# Shaping a helical minibinder against a RepL domain-containing protein

The target, a bacterial plasmid replication protein RepL domain-containing protein: MKRLTKTAVSDKIEANKDKIYRISDPIQLAEIFFPAKNAHQKRAAFLAILFEIKNAKDQKLDTTDHISKEYVLGQSSVTKARIKMSRIGLIRKRNGYWIFSSVFGKTLKNLITKIDAYQMPAQTDQEKKRERFYIEMAKNMN

The starting binder, 66 residues long: HLSKEEKEKIIKDLKYLIKKHKGEIEQLKKQAEEKGTEPDKDEERFYNVFIKMANKEIENLEKMLQ

Backbone model:
């Protein structure tokens, strides 16, 4: 069963069960995806789109056309934020509605796995495992 | 689904984040005043959109606890 992906930052932090259940601060996500120093309208649009989908009936938002006026944001910023959010897999349009998508979270988990495998130690880490094994000898035996 | 304790913990965390980002808005205003300028309205709006989101989530969680 899938977890709520609206807390993707918590999921990333997550070796800790308490953090899995915490609401993450989506400002950090907005800053990661829109890192330019003066990108505050796109960051605000990012948050507004997330908020509108979260609070739409069944988390299905029929339009983003109201967001520019309601949040006092440039329409270009709303459109650019929506396009980027869709491209990276945070949202998608399905059956006429904007909905959350788990694609980004799944892609990140897969990428982390691939990075860990690429960085997997060579023979020298087997030597490090042997050293750690000898340290464990002071506690127990193989 | 979330337990009562998990909902209460999330509400506490959201209230902290609201206070934190309201403080960032006040710092933005203070720095602008010291420079004789207006605070960046787009940056202020960014924080206020989050505060709106967090207040709504607290409201929803509090309804679930009643």

The site is largely helical, with a nonpolar patch around target I27, A44, L47 and F51 and charged residues such as D25, K54 and E70. The binder meets it mainly through helix 2, with further contacts from helix 1.

All structures and binding effects here are computed predictions, not experimental findings. Each candidate changes the parent, the best binder so far, which stays in place unless a candidate improves on it.

## K9H and F46E

Binder K9, in helix 1, forms a salt bridge with target D18, while F46, in helix 2, nestles among target I27, A30, R43, A44 and L47. Changing them to histidine and glutamate probably leaves the binder holding far less tightly. No reliable pose emerges. A carboxylate in largely nonpolar surroundings is the likely cause, though K9H may contribute.

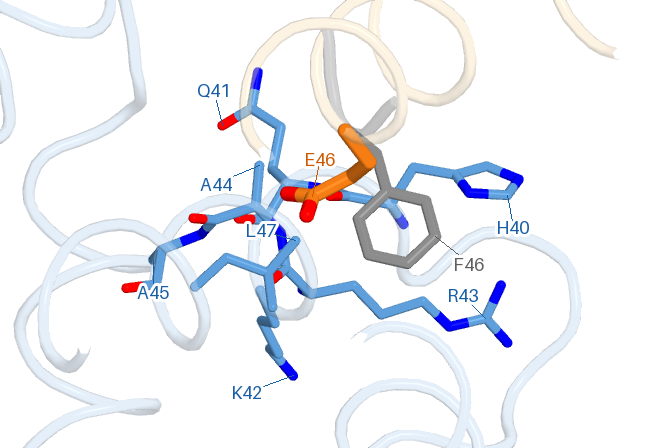
F46E overlaid on the parent's pose near target R43, A44 and L47, with the old side chain gray, the new one orange and target residues blue. Here and below, any dashes link polar atoms that lie close in one sampled model; the text counts only contacts that most of the models share.

## R45W

Binder R45, in helix 2, lies against target V72 and L73 and hydrogen-bonds to the V72 backbone. Modeling suggests that with tryptophan here the binder loses much of its affinity. Its placement becomes uncertain, perhaps because a rigid indole cannot follow this target loop as a flexible chain can.

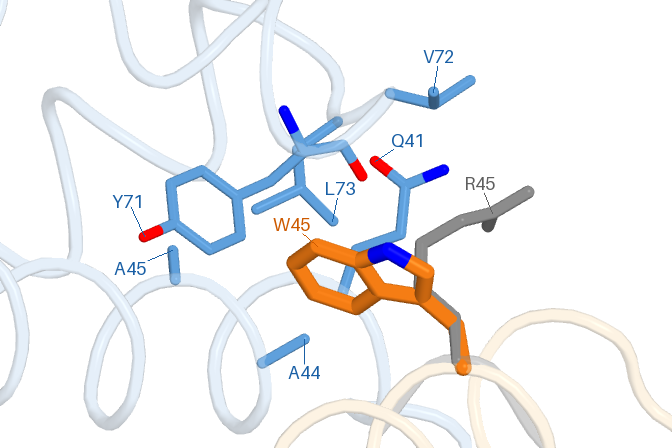
R45W overlaid on the parent's pose beside target Y71, V72 and L73.

## D42S

Binder D42, in helix 2, touches and hydrogen-bonds to target Q41. Serine appears detrimental to predicted binding. It keeps the hydrogen bond but gives up the packing, suggesting that aspartate's extra bulk or its charge is useful.

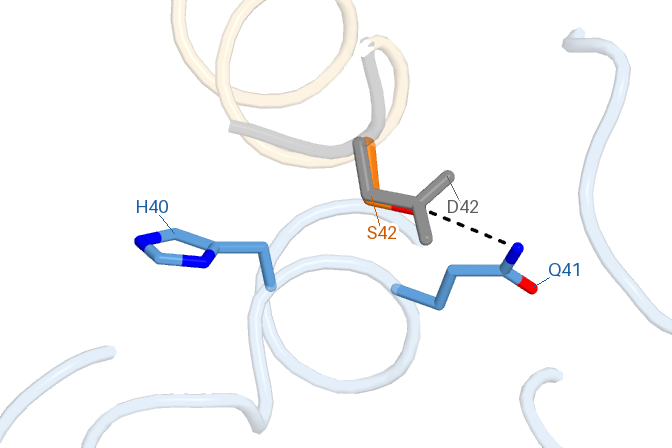
D42S beside target H40 and Q41.

## L14I and E57T

Binder L14, in helix 1, has no lasting target contact, whereas E57, in helix 2, pairs with target K54. When L14I and E57T are applied, binding is expected to weaken sharply. The model finds no dependable pose. Threonine removes the pairing charge, and both new residues are β-branched, which may unsettle their helices.

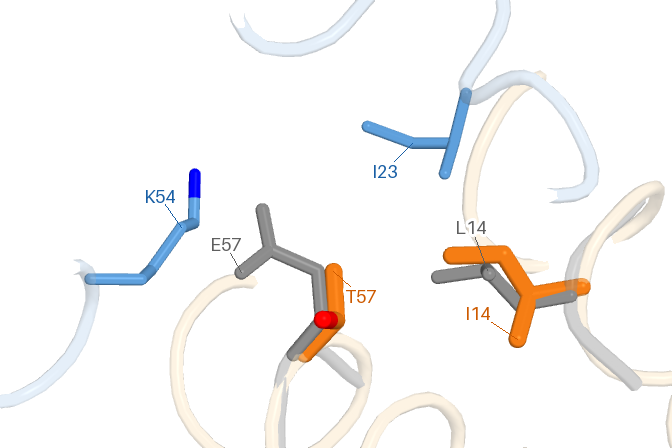
L14I and E57T overlaid on the parent's pose, with target I23 and K54.

## K52Q and E57D

In helix 2, binder K52 rests on target F51 and pairs with target E70, while E57 pairs with target K54. Predicted affinity after K52Q and E57D is about unchanged, and the parent stays. Q52 only grazes target F51 and Y71, but D57 retains its salt bridge. The lysine's contacts seem dispensable, unless the changes offset each other.

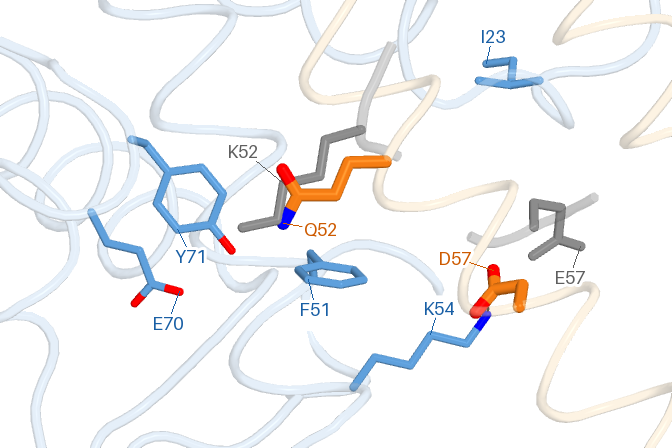
K52Q and E57D with target F51, K54, E70 and Y71.

## E57Q

Here the binder glutamate facing target K54 becomes a neutral amide of similar size. This probably leaves the binder holding less tightly. Q57 makes no persistent target contact. Given the tolerance of aspartate, charge seems to matter more than length.

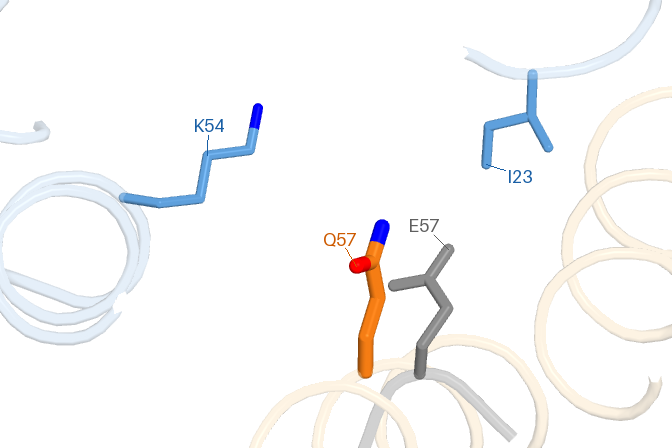
E57Q with target I23 and K54.

## L14F and M53L

Binder L14 lacks a regular target partner, and M53, in helix 2, touches target L47 and F51. Modeling suggests that with phenylalanine and leucine, respectively, the binder gains substantial affinity, and this candidate becomes the parent.

F14 reaches target F51, while L53 keeps methionine's partners and adds target Y71. Binder K20 gains a salt bridge to target D25, and binder V49 moves from target L47 and A48 to A44. Enclosing the F51 ring from both helices plausibly buries more nonpolar surface, but neither change can be credited alone.

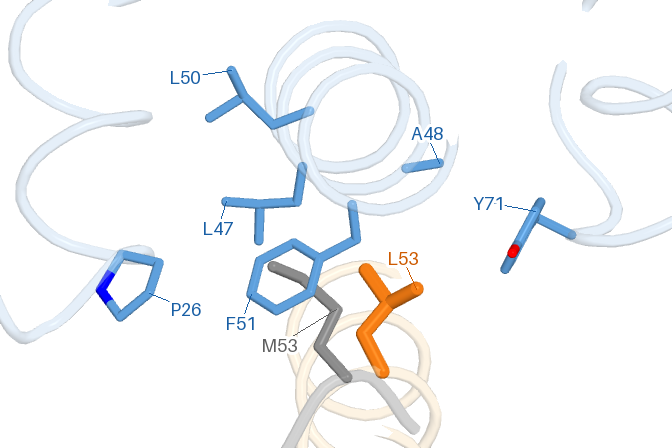
M53L among target L47, A48, F51 and Y71.

## D13S and L17Q

In helix 1, binder D13 makes no sustained target contact, and L17 leans on target D25. Serine and glutamine at these positions appear highly detrimental to predicted binding. No trustworthy pose remains. Leucine may supply packing that a polar amide cannot, although losing D13 could also matter.

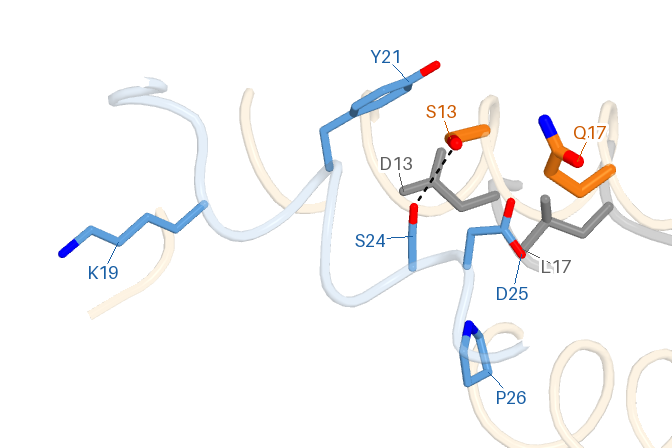
D13S and L17Q near target K19, S24 and D25.

## F14L and E43Q

Binder F14 touches target F51, and E43, in helix 2, touches target H40. When leucine returns at 14 and glutamine replaces E43, binding is expected to weaken greatly. The complex cannot be placed reliably. Loss of the aromatic contact is a reasonable explanation, but cannot be separated from loss of the charge.

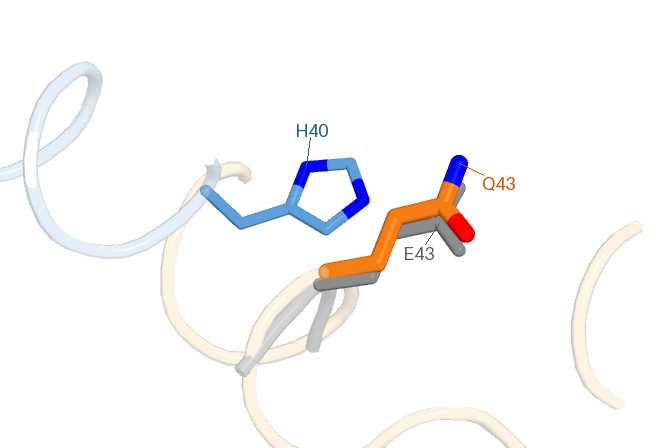
E43Q beside target H40.

## F46Y

This change adds a hydroxyl to the binder ring seated among target I27, A30, A44 and L47. Predicted affinity afterward is greatly reduced. Y46 hydrogen-bonds to the backbone of target I27 but loses A30, and binder F14 parts from target F51. The pocket seemingly accommodates the hydroxyl only at the expense of packing.

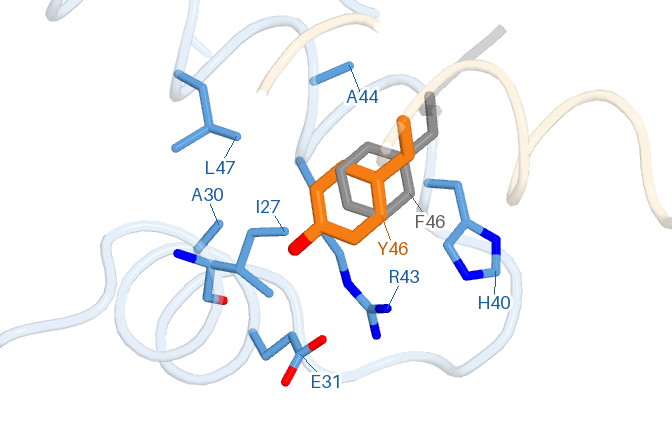
F46Y among target I27, A30, A44 and L47.

## D13E

Binder D13, which has no stable target partner, grows by one methylene. The binder probably holds far less tightly as a result. E13 also stays clear of the target, while binder D42 loses target H40 and binder N60 gains a hydrogen bond to target N55. These small differences do not explain the large effect.

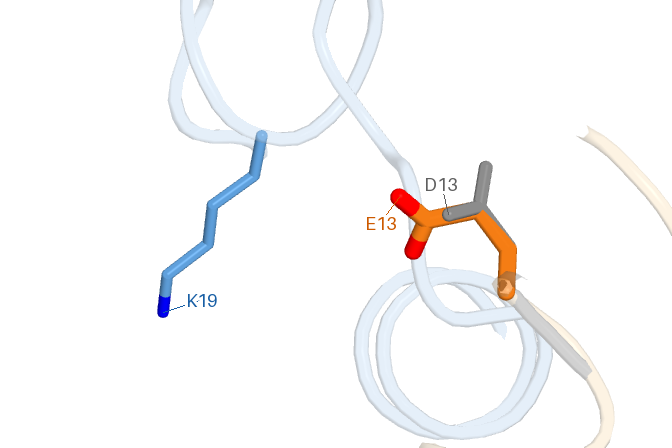
D13E with target K19.

## H21R and V49I

Binder H21, in helix 1, hydrogen-bonds to target D25 and touches I27; binder V49, in helix 2, meets target A44 and Y71. Modeling suggests that H21R and V49I together cost much affinity. R21 forms a salt bridge with target D25, but binder K20 loses its own. I49 contacts target L47 and Y71, while binder F14 loses target F51. Competition for the aspartate or crowding by isoleucine could be responsible.

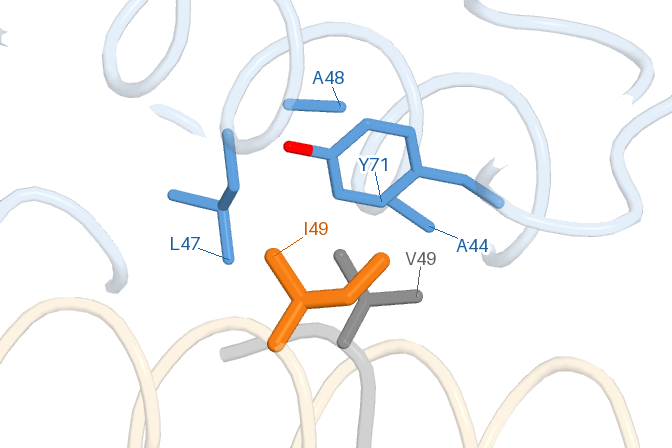
V49I among target A44, L47, A48 and Y71.

## F14N and E43N

Asparagine replaces both binder F14, which meets target F51, and binder E43, which meets target H40. The pair appears severely detrimental to modeled binding, and no convincing pose results. A short amide is probably a poor substitute for a ring against F51, though position 43 again confounds the comparison.

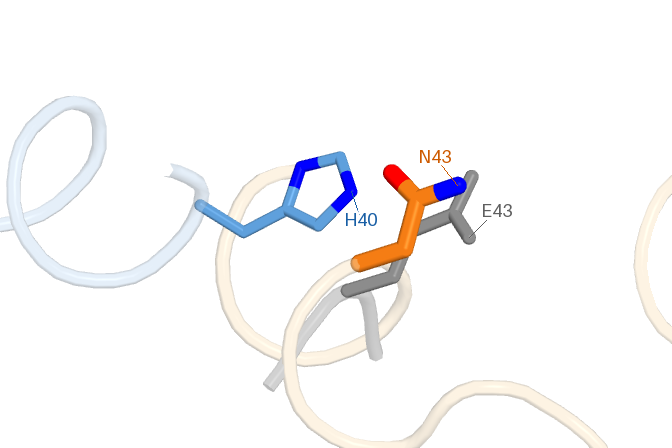
E43N beside target H40.

## R45Q

In the current parent, binder R45 simply rests against target V72. When glutamine takes its place, binding is expected to strengthen, and the change is carried forward. Q45 hydrogen-bonds to the backbone of target Y71, and binder K56 gains a hydrogen bond to the same residue. The shorter, neutral side chain may fit better where the target helix gives way to a loop.

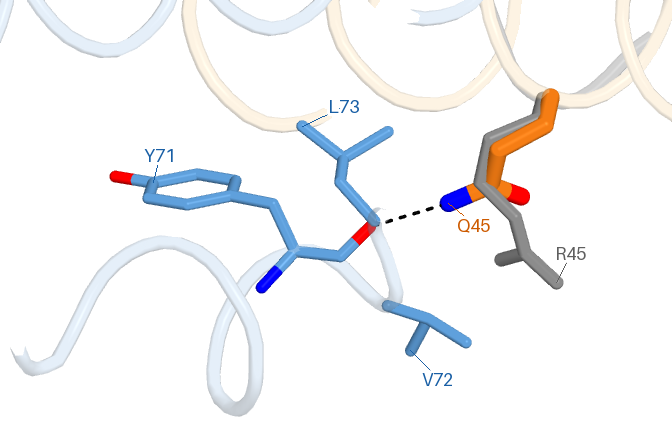
R45Q beside target Y71, V72 and L73.

## F50Y

Binder F50, in helix 2, covers target P26, I27 and L47. Computed affinity after the change to tyrosine is much lower. Y50 hydrogen-bonds to target D25 and leaves P26 and L47. The pose shifts, separating binder L17 and K20 from target D25 and binder F14 from target F51. As at position 46, a new hydrogen bond seems poor compensation for disturbed packing.

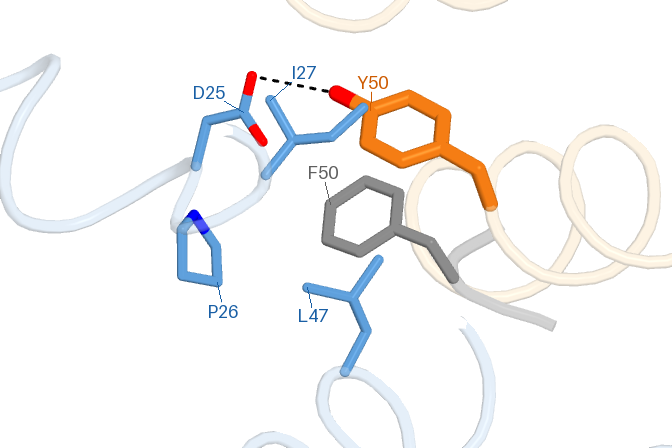
F50Y with target D25, P26, I27 and L47.

## E8R and F46Y

Binder E8, in helix 1, has no consistent target contact, while F46 fills the pocket between target I27 and A44. Arginine and tyrosine here probably leave binding far weaker. R8 finds no partner. Y46 again bonds to the backbone of target I27 and loses A30, and binder F14 loses target F51. The resemblance to F46Y alone points to the tyrosine.

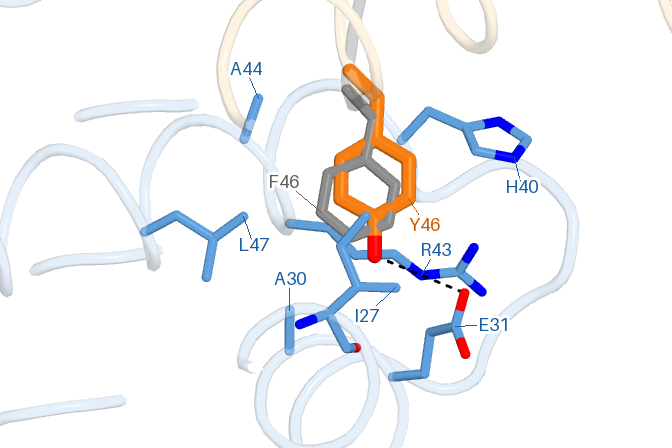
F46Y with target I27, A30, H40 and R43.

## H21Y and E24V

In helix 1, binder H21 contacts target D25 and I27, while E24 does not engage the target. Modeling suggests that with H21Y and E24V the binder gains affinity, making this the new parent. Binder Y21 preserves histidine's hydrogen bond and packing and also lies against target D25; V24 remains unengaged. The larger ring may cover the site better, though an indirect effect of valine is possible.

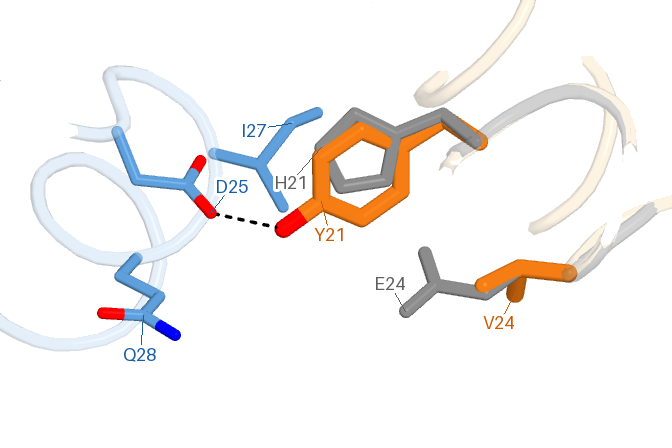
H21Y and E24V with target D25, I27 and Q28, the old binder overlaid on the new pose.

## F14L and E43R

Binder F14 now touches target Y21 and F51, and binder E43 still meets target H40. Leucine and arginine at these positions appear detrimental to predicted binding. R43 keeps the histidine contact, but L14 loses touch with the target, and binder L2 and I10 part from target Y21. The ring plausibly anchors this cluster, although the charge reversal may also count.

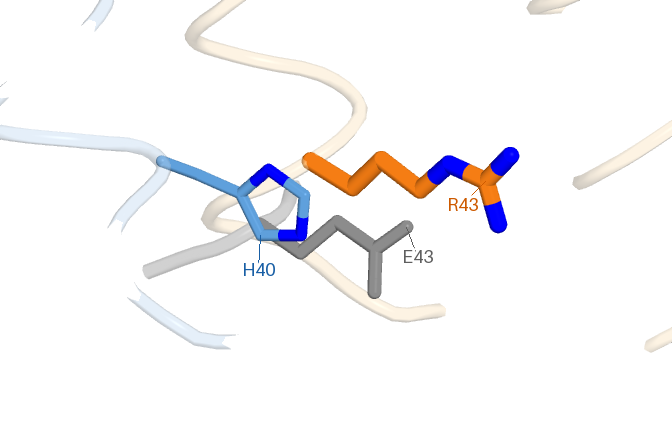
E43R beside target H40.

## L2Y and Y21V

Binder L2, in the N-terminal loop, touches target D18 and Y21; the binder's own Y21 contacts target D25 and I27. When L2Y and Y21V are applied, binding is expected to weaken markedly. Y2 finds no lasting partner, V21 meets target V9 in a shifted pose, and binder L17 and K20 leave target D25. Either change could dislodge helix 1.

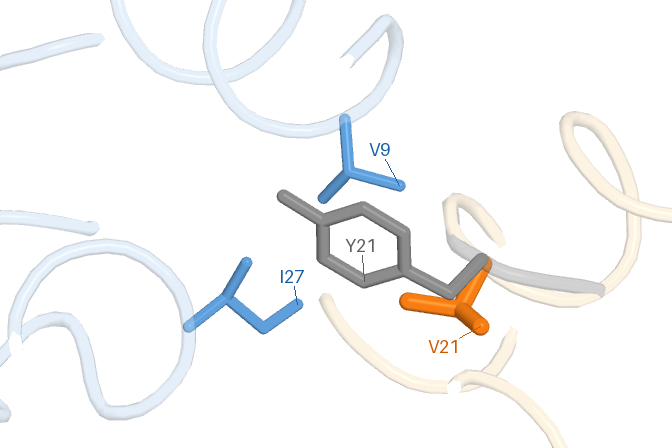
Binder Y21V with target V9 and I27, the old binder overlaid on the new pose.

## The resulting binder

The best design carries L14F, H21Y, E24V, R45Q and M53L. It has a confidently modeled interface and is predicted to bind far better than the starting binder.

Its sequence: HLSKEEKEKIIKDFKYLIKKYKGVIEQLKKQAEEKGTEPDKDEEQFYNVFIKLANKEIENLEKMLQ

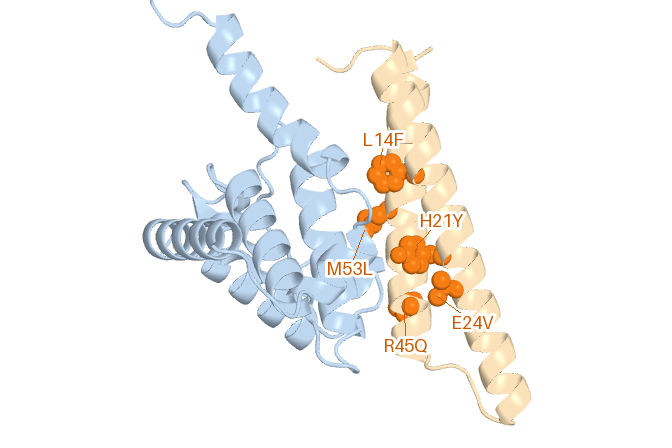
The final complex, with the target pale blue, the binder pale orange and side chains that differ from the start as orange spheres.

## What the target asks of a binder

The predictions favor a nonpolar center. Binder F46 and F50 cover target I27 and L47, V49 sits by target A44 and Y71, and F14 and L53 together flank target F51. The case for the last pair rests on combined changes.

Around this center, they favor well-matched polar groups: an acid at binder position 57 for target K54, aspartate at 42 for target Q41, and glutamine at 45 for the backbone of target Y71. Binder L17, K20 and Y21, the last introduced alongside V24, gather around target D25.

They disfavor tyrosine at binder positions 46 and 50 despite its added hydrogen bonds, as well as tryptophan at 45, a neutral residue at 57 and, for unclear reasons, glutamate at 13. Candidates that give up the contact between binder F14 and target F51, or disturb the group around target D25, are consistently predicted to bind less well.